Side-chain substitutions in a minibinder against a Sua5 family protein

The target was a Sua5 family C-terminal domain-containing protein from Paenibacillaceae.

Target sequence: AAGSEAGAAGPKAGMPDGEASCGSAGAPGEAPRSPGMKYTHYAPSGRLEVVLGAEREAAETIRGLLAAAKARGEKTGVLAFDEHLSLYEGCADVVLPLGSLHDLRQAASRLYAALRRFDEEGATYMLAEGCEESGIGAAVMNRLGKAAGGRIRRV

Starting binder: MAEARRRRRSREERRAERAELRRQVDAAGERIIERMAKEHGLGVDAYRRLLKYIKRIVKPFYPENTPEEVLDFYEYLAEAGLAQLRQ

Predicted structure:
């Protein structure tokens, strides 16, 4: 797909912030309609990293990074598939489920809400489990990667 | 009674507004997929399957995601689907 943003953006009446009169606009969905549509690439305020790898290696890496962050005094978060949540019990201040590893539609639908939840909880350092980069997983990984600023650790 | 009636009308109006918004978002998403499918020379049957698949996936997104977030997923799912079909 030529997916050219320039071609699609030219004639838009995407005026900056003209429609922000909605009042209590705390959610990303209430953000101004500015050119560039920054909310399609939502990123939490803290530092997010994605860990991609075999189950055991990824979990070991995540646990180690969470422990190091806690030692630095950070408020930690982990975003993980349901089947792996028990591996992180007690390892992070905020533990959020992505849904079943066997139904990535759940992860796709929960992704943005989970990222907003990290901000709501005040987490400063977060790790997310990665997934296969095929089908729906590609969409999830693309969004996670953007939210993480490209910080994808493959183990 | 009057209060209850006003609340009922308000809820009905809000439901209708949300349904209309969903239709508008789905229509925009369909246009994205159609444009991308044409650019990639996708046959009618493959296009219909891709569209049906994506709409089913994004349907549960609406309660927790903004219109822009849903359209973002329409675009990414179309890109991923097209990449898969060309392999």
């Amino acid at each position: 797909a030529a997916g050219s943003e320039a071609g699609a953006a030219g004639p838009k009446a995407g005026m900056p912030d003209g429609e922000a009169s909605c009042g209590s606009a705390g959610a990303p969905g209430e953000a101004p309609r500015s050119p560039g549509m920054k909310y399609t690439h939502y990123a939490p305020s803290g530092r997010l990293e994605v860990v991609l790898g075999a189950e055991r290696e990824a979990a070991e890496t995540i646990r180690g990074l969470l422990a190091a962050a806690k030692a630095r005094g950070e408020k930690t978060g982990v975003l993980a598939f349901d089947e792996h949540l028990s591996l992180y019990e007690g390892c992070a201040d905020v533990v959020l489920p992505l849904g079943s590893l066997h139904d990535l539609r759940q992860a796709a639908s929960r992704l943005y809400a989970a990222l907003r939840r990290f901000d709501e909880e005040g987490a400063t350092y977060m790790l997310a489990e990665g997934c296969e980069e095929s089908g729906i997983g590609a969409a999830v990984m693309n969004r996670l990667g953007k939210a993480a600023g490209g910080r994808i650790r493959r183990v | 009674m009057a209060e209850a009636r006003r609340r009922r009308r308000s809820r009905e109006e809000r439901r209708a507004e949300r349904a209309e918004l969903r239709r508008q978002v789905d229509a925009a998403g369909e246009r994205i997929i159609e444009r991308m499918a044409k650019e990639h020379g996708l046959g009618v049957d493959a296009y219909r399957r891709l569209l049906k698949y994506i709409k089913r996936i994004v349907k549960p997104f609406y309660p927790e995601n903004t219109p822009e977030e849903v359209l973002d997923f329409y675009e990414y799912l179309a890109e991923a689907g097209l990449a898969q079909l060309r392999q």

Nothing was measured: every structure and outcome described here is a computed prediction.

The first design changed Y to K at position 53 and F to M at position 73. Binder Y53, in helix 3, had grazed target I136, while F73, in helix 4, had packed against target A108, Y112, A139 and R143. With these substitutions, the binder was predicted to bind about as avidly as before, so the starting design remained the running best. The pose was different, with K53 making no lasting contact and M73 resting only on target R143. The contacts do not explain how so much packing was lost at no apparent cost.

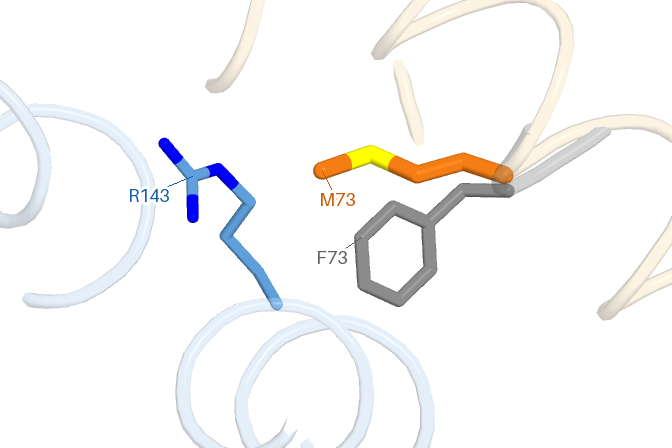
F to M at position 73 beside target R143, with the old binder laid onto the new pose, the old side chain gray, the new one orange and target residues blue. Each close-up shows one of several predicted models, with close polar atoms joined by dashes; the discussion ignores those that don't recur across predictions.

The second design changed F to Q at position 61 and E to R at position 75. Binder F61, in helix 3, had lain against target A108 and S109; E75, in helix 4, had no regular partner. The variant showed a predicted loss of affinity and could not be placed reliably on the target. A polar amide may have been a poor cover for the small residues there, though the charge reversal could also have contributed.

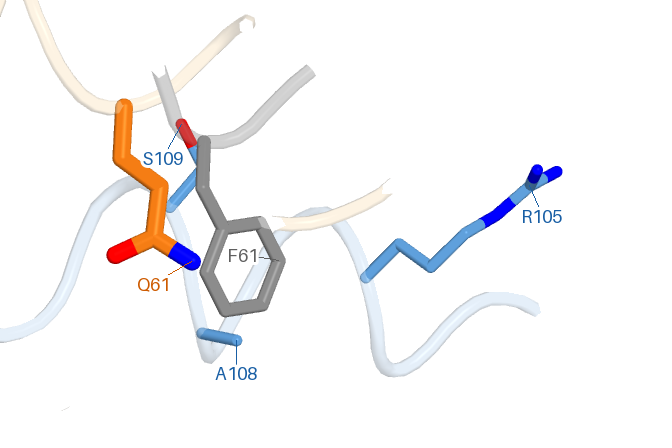
F to Q at position 61, with target R105, A108 and S109.

The third design changed F to Y at position 73 and Y to R at position 76. Binder F73 had faced the patch around target Y112, and Y76, a turn further along, had packed on target A139, N142 and R143. Predicted binding was far weaker than that of the running best, and no dependable pose emerged. The added hydroxyl may have suited a largely nonpolar site badly, or the new arginine may have repelled target R143.

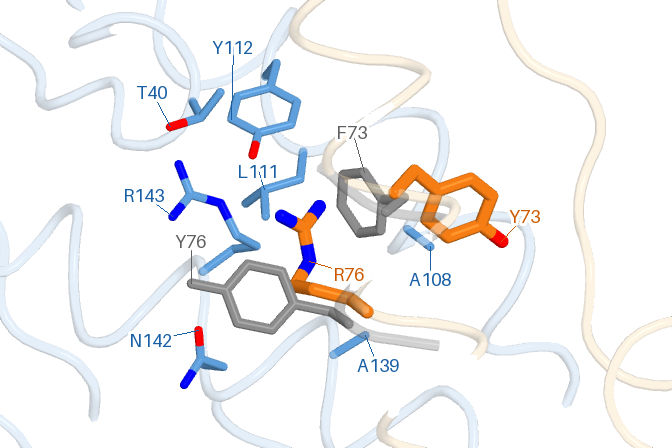
F to Y at position 73 and Y to R at position 76, laid onto the earlier pose, with target residues including Y112, A139 and R143.

The fourth design changed only E to Q at position 69. Binder E69, in helix 4, had packed on target Y112 and formed a salt bridge with target R116. With this substitution, the binder was predicted to bind far less avidly. Its position on the target became uncertain. Glutamine keeps nearly the shape of glutamate but lacks its charge, so the attraction to R116 was probably important.

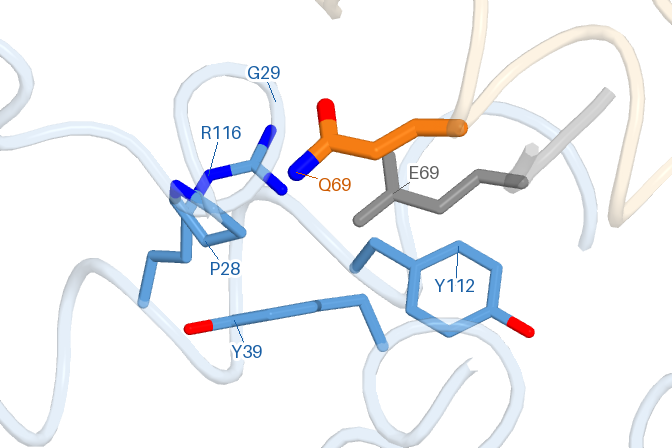
E to Q at position 69, laid onto the earlier pose, with target residues including Y112 and R116.

The fifth design changed F to H at position 61 and E to K at position 69, replacing the binder residues that met target A108 and S109, and target Y112 and R116, respectively. A large loss of affinity was predicted, again without a reliable pose. Lysine would put a positive charge beside target R116. Since merely neutralizing position 69 had been so costly, little could be inferred about the histidine.

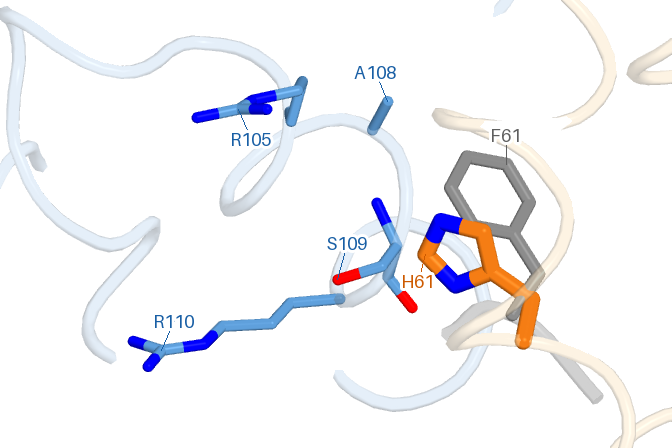
F to H at position 61, laid onto the earlier pose, with target R105, A108, S109 and R110.

The sixth design changed L to K at position 77 and Q to A at position 84, both in helix 4. Binder L77 had packed on target I136, whereas Q84 had no steady contact. Modelled binding fell far below that of the running best, and the complex had no well-defined arrangement. Pressing a charged group against an isoleucine seems the likelier cause, although the substitutions were not tested separately.

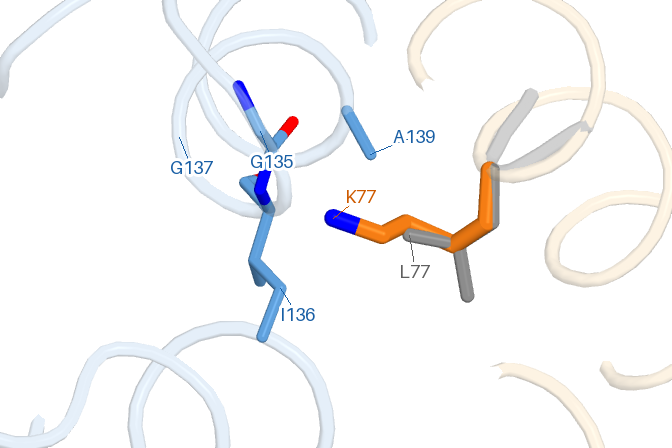
L to K at position 77, laid onto the earlier pose, with target G135, I136, G137 and A139.

The seventh design changed Y to A at position 76, where the binder's ring had lain against target A139, N142 and R143. With this substitution, the binder was predicted to bind far more avidly, and the design became the running best. A76 still touched target A139 and R143, but the pose shifted: binder E69 and D72 now packed on Y42 in a target loop, and D72 also packed on target Y112. The bulky tyrosine had probably kept helix 4 from settling against the target.

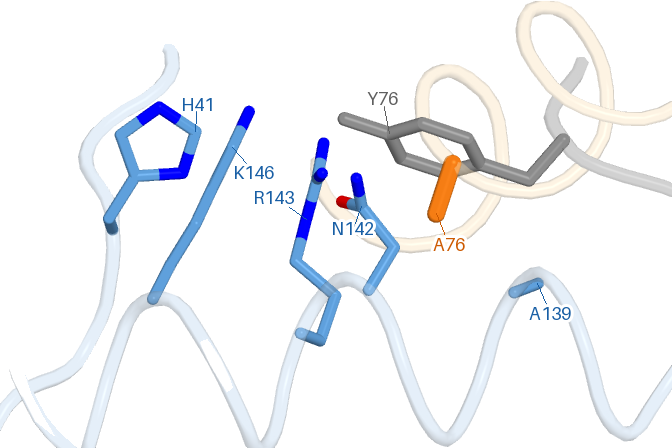
Y to A at position 76, with target residues including A139, N142 and R143.

The eighth design changed F to L at position 73 and E to Q at position 75. In the running best, binder F73 packed on target A108, Y112, A139, V140 and R143, and E75 brushed target R143. The variant showed a large predicted loss of affinity. In a shifted pose, L73 packed only on target A108 and Y112, Q75 lost touch, and binder D72 lost its backbone hydrogen bond to target R143. Leucine may have underfilled the site, but methionine had been tolerated in a different pose, so a strict need for the ring was not established.

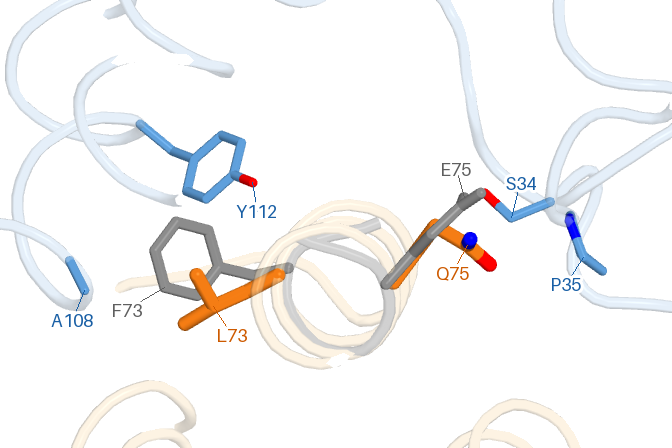
F to L at position 73 and E to Q at position 75, with the old binder laid onto the new pose and target S34, P35, A108 and Y112.

The ninth design changed A to W at position 28 and D to G at position 72. Binder A28, in helix 2, had no stable contact. D72, in helix 4, had packed on target Y42, Y112 and R143, with a hydrogen bond to Y112 and a salt bridge to R143. Predicted binding was much weaker than that of the running best. W28 reached target R33, but G72 scarcely met R143, and binder E69 and F73 lost contacts as the pose moved. Glycine probably removed a polar anchor and may also have loosened the helix.

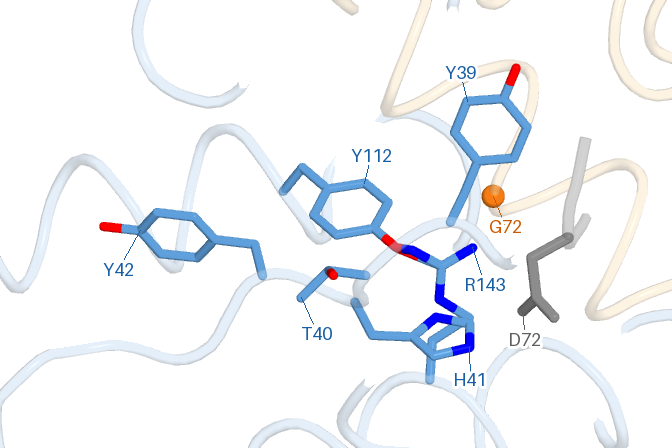
D to G at position 72, with target residues including Y42, Y112 and R143.

The tenth design changed A to P at position 2 and F to M at position 61. Binder A2, in helix 1, had made no steady contact, and F61 had packed on target A108 and S109. With these substitutions, the binder was predicted to bind more avidly, and both were carried into the new running best. As the pose shifted, M61 added target Y112 to its partners and binder N65 gained packing and a hydrogen bond with target S109, though binder F73 left target R143. Flexible, nonpolar methionine plausibly fitted this surface better; P2 made no contact, but an indirect effect could not be excluded.

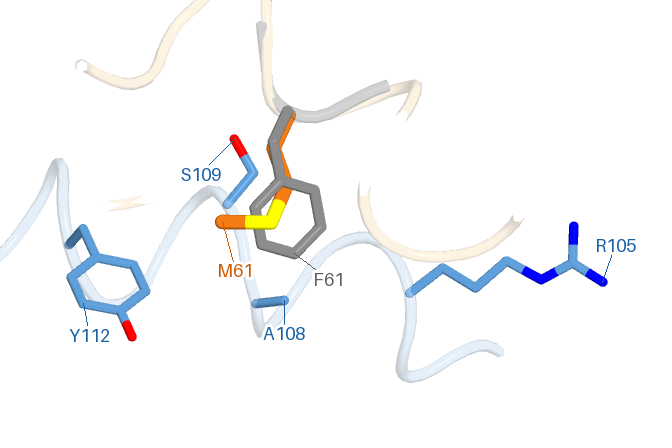
F to M at position 61, with target R105, A108, S109 and Y112.

The eleventh design changed E to D at position 68 and D to Y at position 72. Binder E68, in helix 4, had made a backbone hydrogen bond to target Y42, and D72 had linked target Y42, Y112 and R143. Predicted affinity dropped sharply, and no trustworthy pose was found. Tyrosine could not keep the salt bridge and may have crowded the site, although the shorter acid at position 68 could share the blame.

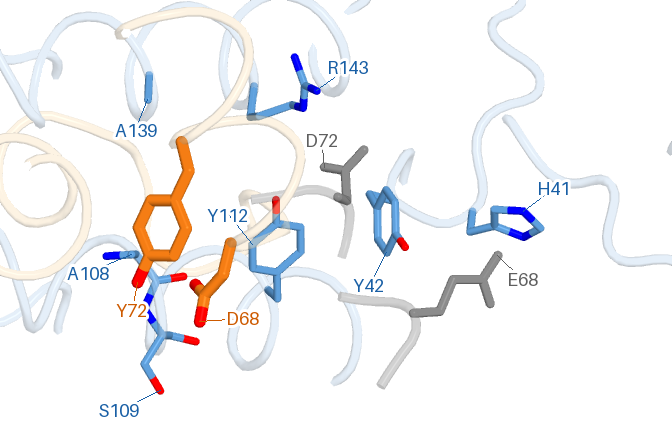
D to Y at position 72 and E to D at position 68, laid onto the earlier pose, with target residues including Y42, Y112 and R143.

The twelfth design paired E to D at position 68, next to target Y42, with E to F at position 79. Binder E79, in helix 4, had formed a salt bridge with target R143. Computed binding was far weaker than that of the running best, with no settled pose. Loss of that bridge was one possible cause. Another was aspartate at position 68, which favors helices less than glutamate and was shared with the preceding design.

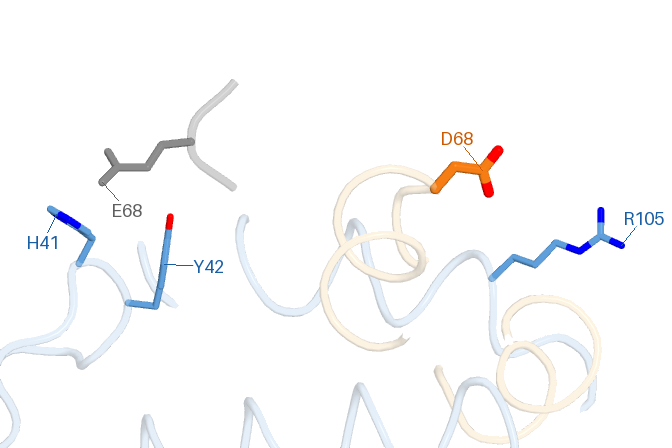
E to D at position 68, laid onto the earlier pose, with target H41, Y42 and R105.

The thirteenth design changed K to R at position 38 and A to D at position 76. Binder K38, in helix 2, had no persistent contact, while A76 sat against target A139 and R143. With these substitutions, the binder was predicted to bind less avidly. R38 remained free, and D76 formed salt bridges with target R143 and K146. The pose moved, however, and binder D72 lost its packing and backbone hydrogen bond with R143, while binder N65 lost a hydrogen bond to target S109. The new charge pairs apparently did not repay the close fit that alanine had allowed.

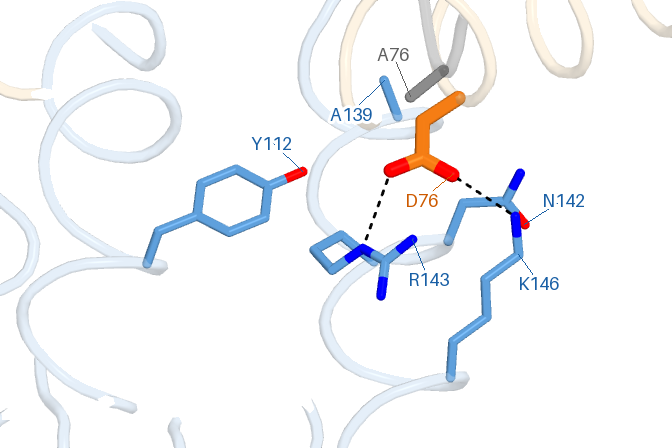
A to D at position 76, with target residues including A139, R143 and K146.

The fourteenth design changed E to F at position 69 and A to L at position 80. Binder E69 had engaged target Y42, Y112 and R116, and A80, in helix 4, had packed on target A138. A large loss of affinity was predicted, and the binder could not be positioned with confidence. As with glutamine and lysine, the missing negative charge at position 69 was a likely cause, leaving the effect of leucine unresolved.

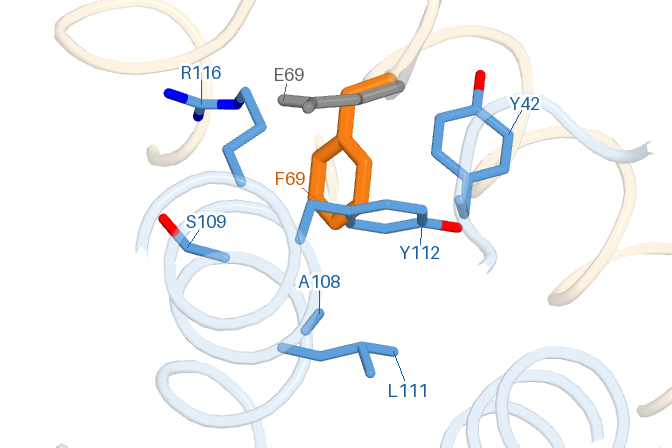
E to F at position 69, laid onto the earlier pose, with target residues including Y42, Y112 and R116.

The fifteenth design changed M to Y at position 61 and D to S at position 72. Binder M61 had covered target A108, S109 and Y112, and D72 had supplied a salt bridge to target R143. Predicted binding was far weaker than that of the running best. In a shifted pose, Y61 no longer reached target Y112, and binder N65 and E68 lost contacts with target S109 and Y42, respectively. S72 hydrogen-bonded to target Y112 and R143 but lacked the packing and charge of aspartate. This suggested that hydrogen bonds alone were insufficient, though the tyrosine may also have hurt.

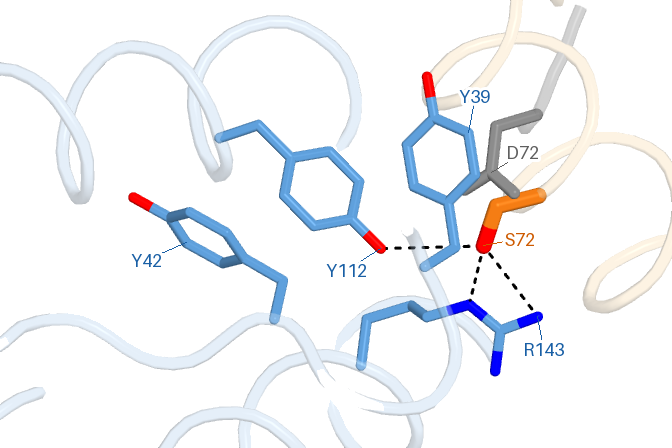
D to S at position 72, with target Y39, Y42, Y112 and R143.

The sixteenth design changed E to D at position 64 and Q to E at position 84. Binder E64, in the loop before helix 4, had made a backbone hydrogen bond to target R116; Q84 had no regular partner. With these substitutions, the binder was predicted to bind more avidly, and the design became the running best. D64 kept the backbone bond, and E84 gained a hydrogen bond to the backbone of target G135, although binder N65 lost some contact with target S109. A carboxylate is a good acceptor for a loop's backbone amide and may have secured this end of the helix, but neither substitution was tested alone.

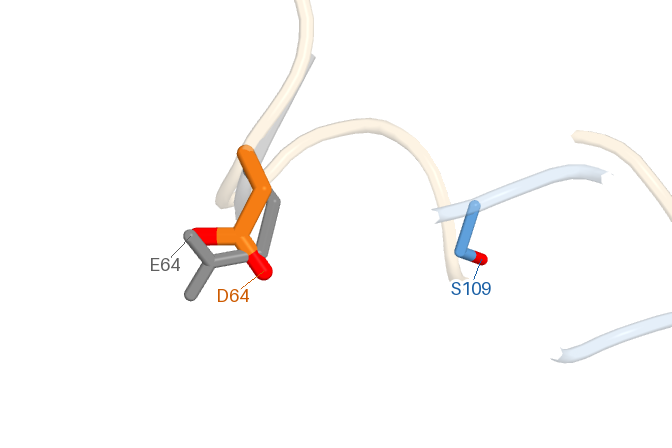
E to D at position 64 near target S109, with the old binder laid onto the new pose.

The seventeenth design changed V to K at position 44 and A to H at position 80. Binder V44, in helix 3, had no steady contact, and A80 lightly touched target G135, A138 and A139. The variant showed a predicted loss of affinity. K44 found no partner, while H80 packed on target G135 and A138. The larger side chain may have been an obstacle where the two chains ran close together.

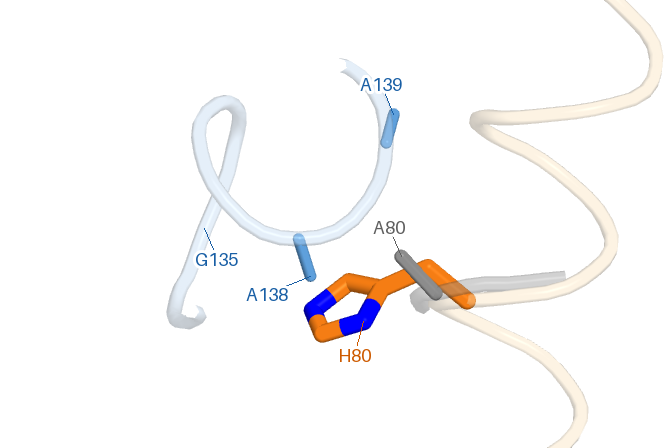
A to H at position 80, with target G135, A138 and A139.

The eighteenth design changed A to H at position 80 alone, replacing the binder's light contact with target G135, A138 and A139. Its predicted binding was weaker than that of the running best. H80 packed on target A138 and N142, and binder E79 lost its salt bridge to target R143. Histidine was thus enough to cause a predicted loss, which suggested little room at this position and was consistent with the earlier leucine variant.

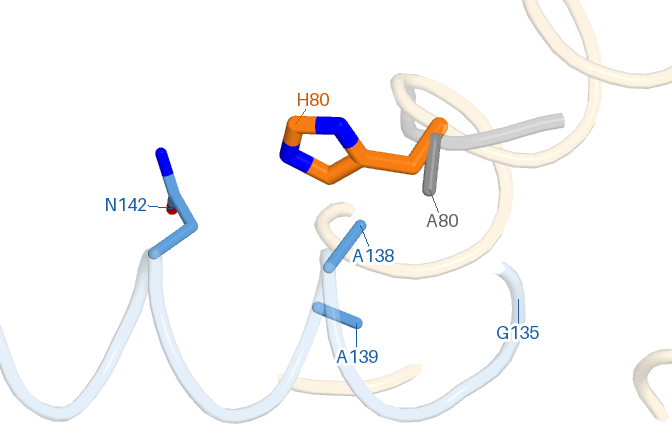
A to H at position 80 as a single substitution, with target G135, A138, A139 and N142.

The best design overall was the sixteenth, with a confidently modelled interface and far stronger predicted binding than the start. It carried A to P at position 2, F to M at position 61, E to D at position 64, Y to A at position 76 and Q to E at position 84.

Final binder: MPEARRRRRSREERRAERAELRRQVDAAGERIIERMAKEHGLGVDAYRRLLKYIKRIVKPMYPDNTPEEVLDFYEALAEAGLAELRQ

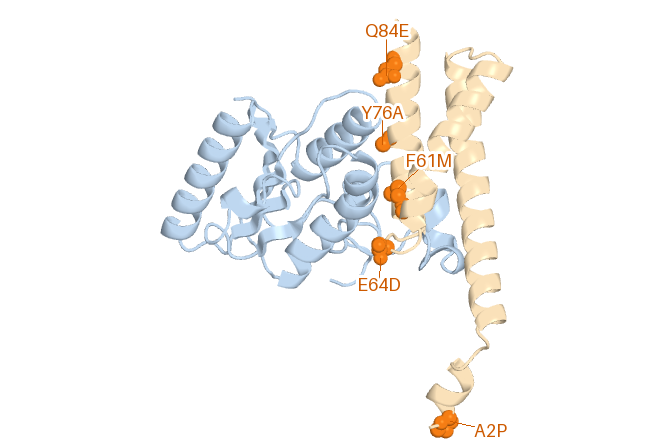
The whole final complex, with the target pale blue, the binder pale orange and the side chains that differ from the start as orange spheres.

The predictions favored a binder whose helix 4 lay close to the target, with acids facing its arginines. Glutamate at binder position 69, paired with target R116, had the most direct support. Aspartate at 72 was favored among target Y42, Y112 and R143, with glutamate at 79 also meeting R143. Nonpolar binder residues completed the core: methionine at 61 against target A108 and Y112, phenylalanine at 73 between Y112 and the target helix bearing A139 and V140, and leucine at 77 against A139. Alanine was preferred at binder positions 76 and 80, while glutamate at 84, reaching target G135, and aspartate at 64 were favored as a pair. The predictions argued against removing the charge at 69 or 72, against polar replacements at 61, 73 and 77 (each tested only alongside another substitution), and against larger side chains at 76 or 80, even when these made new contacts of their own.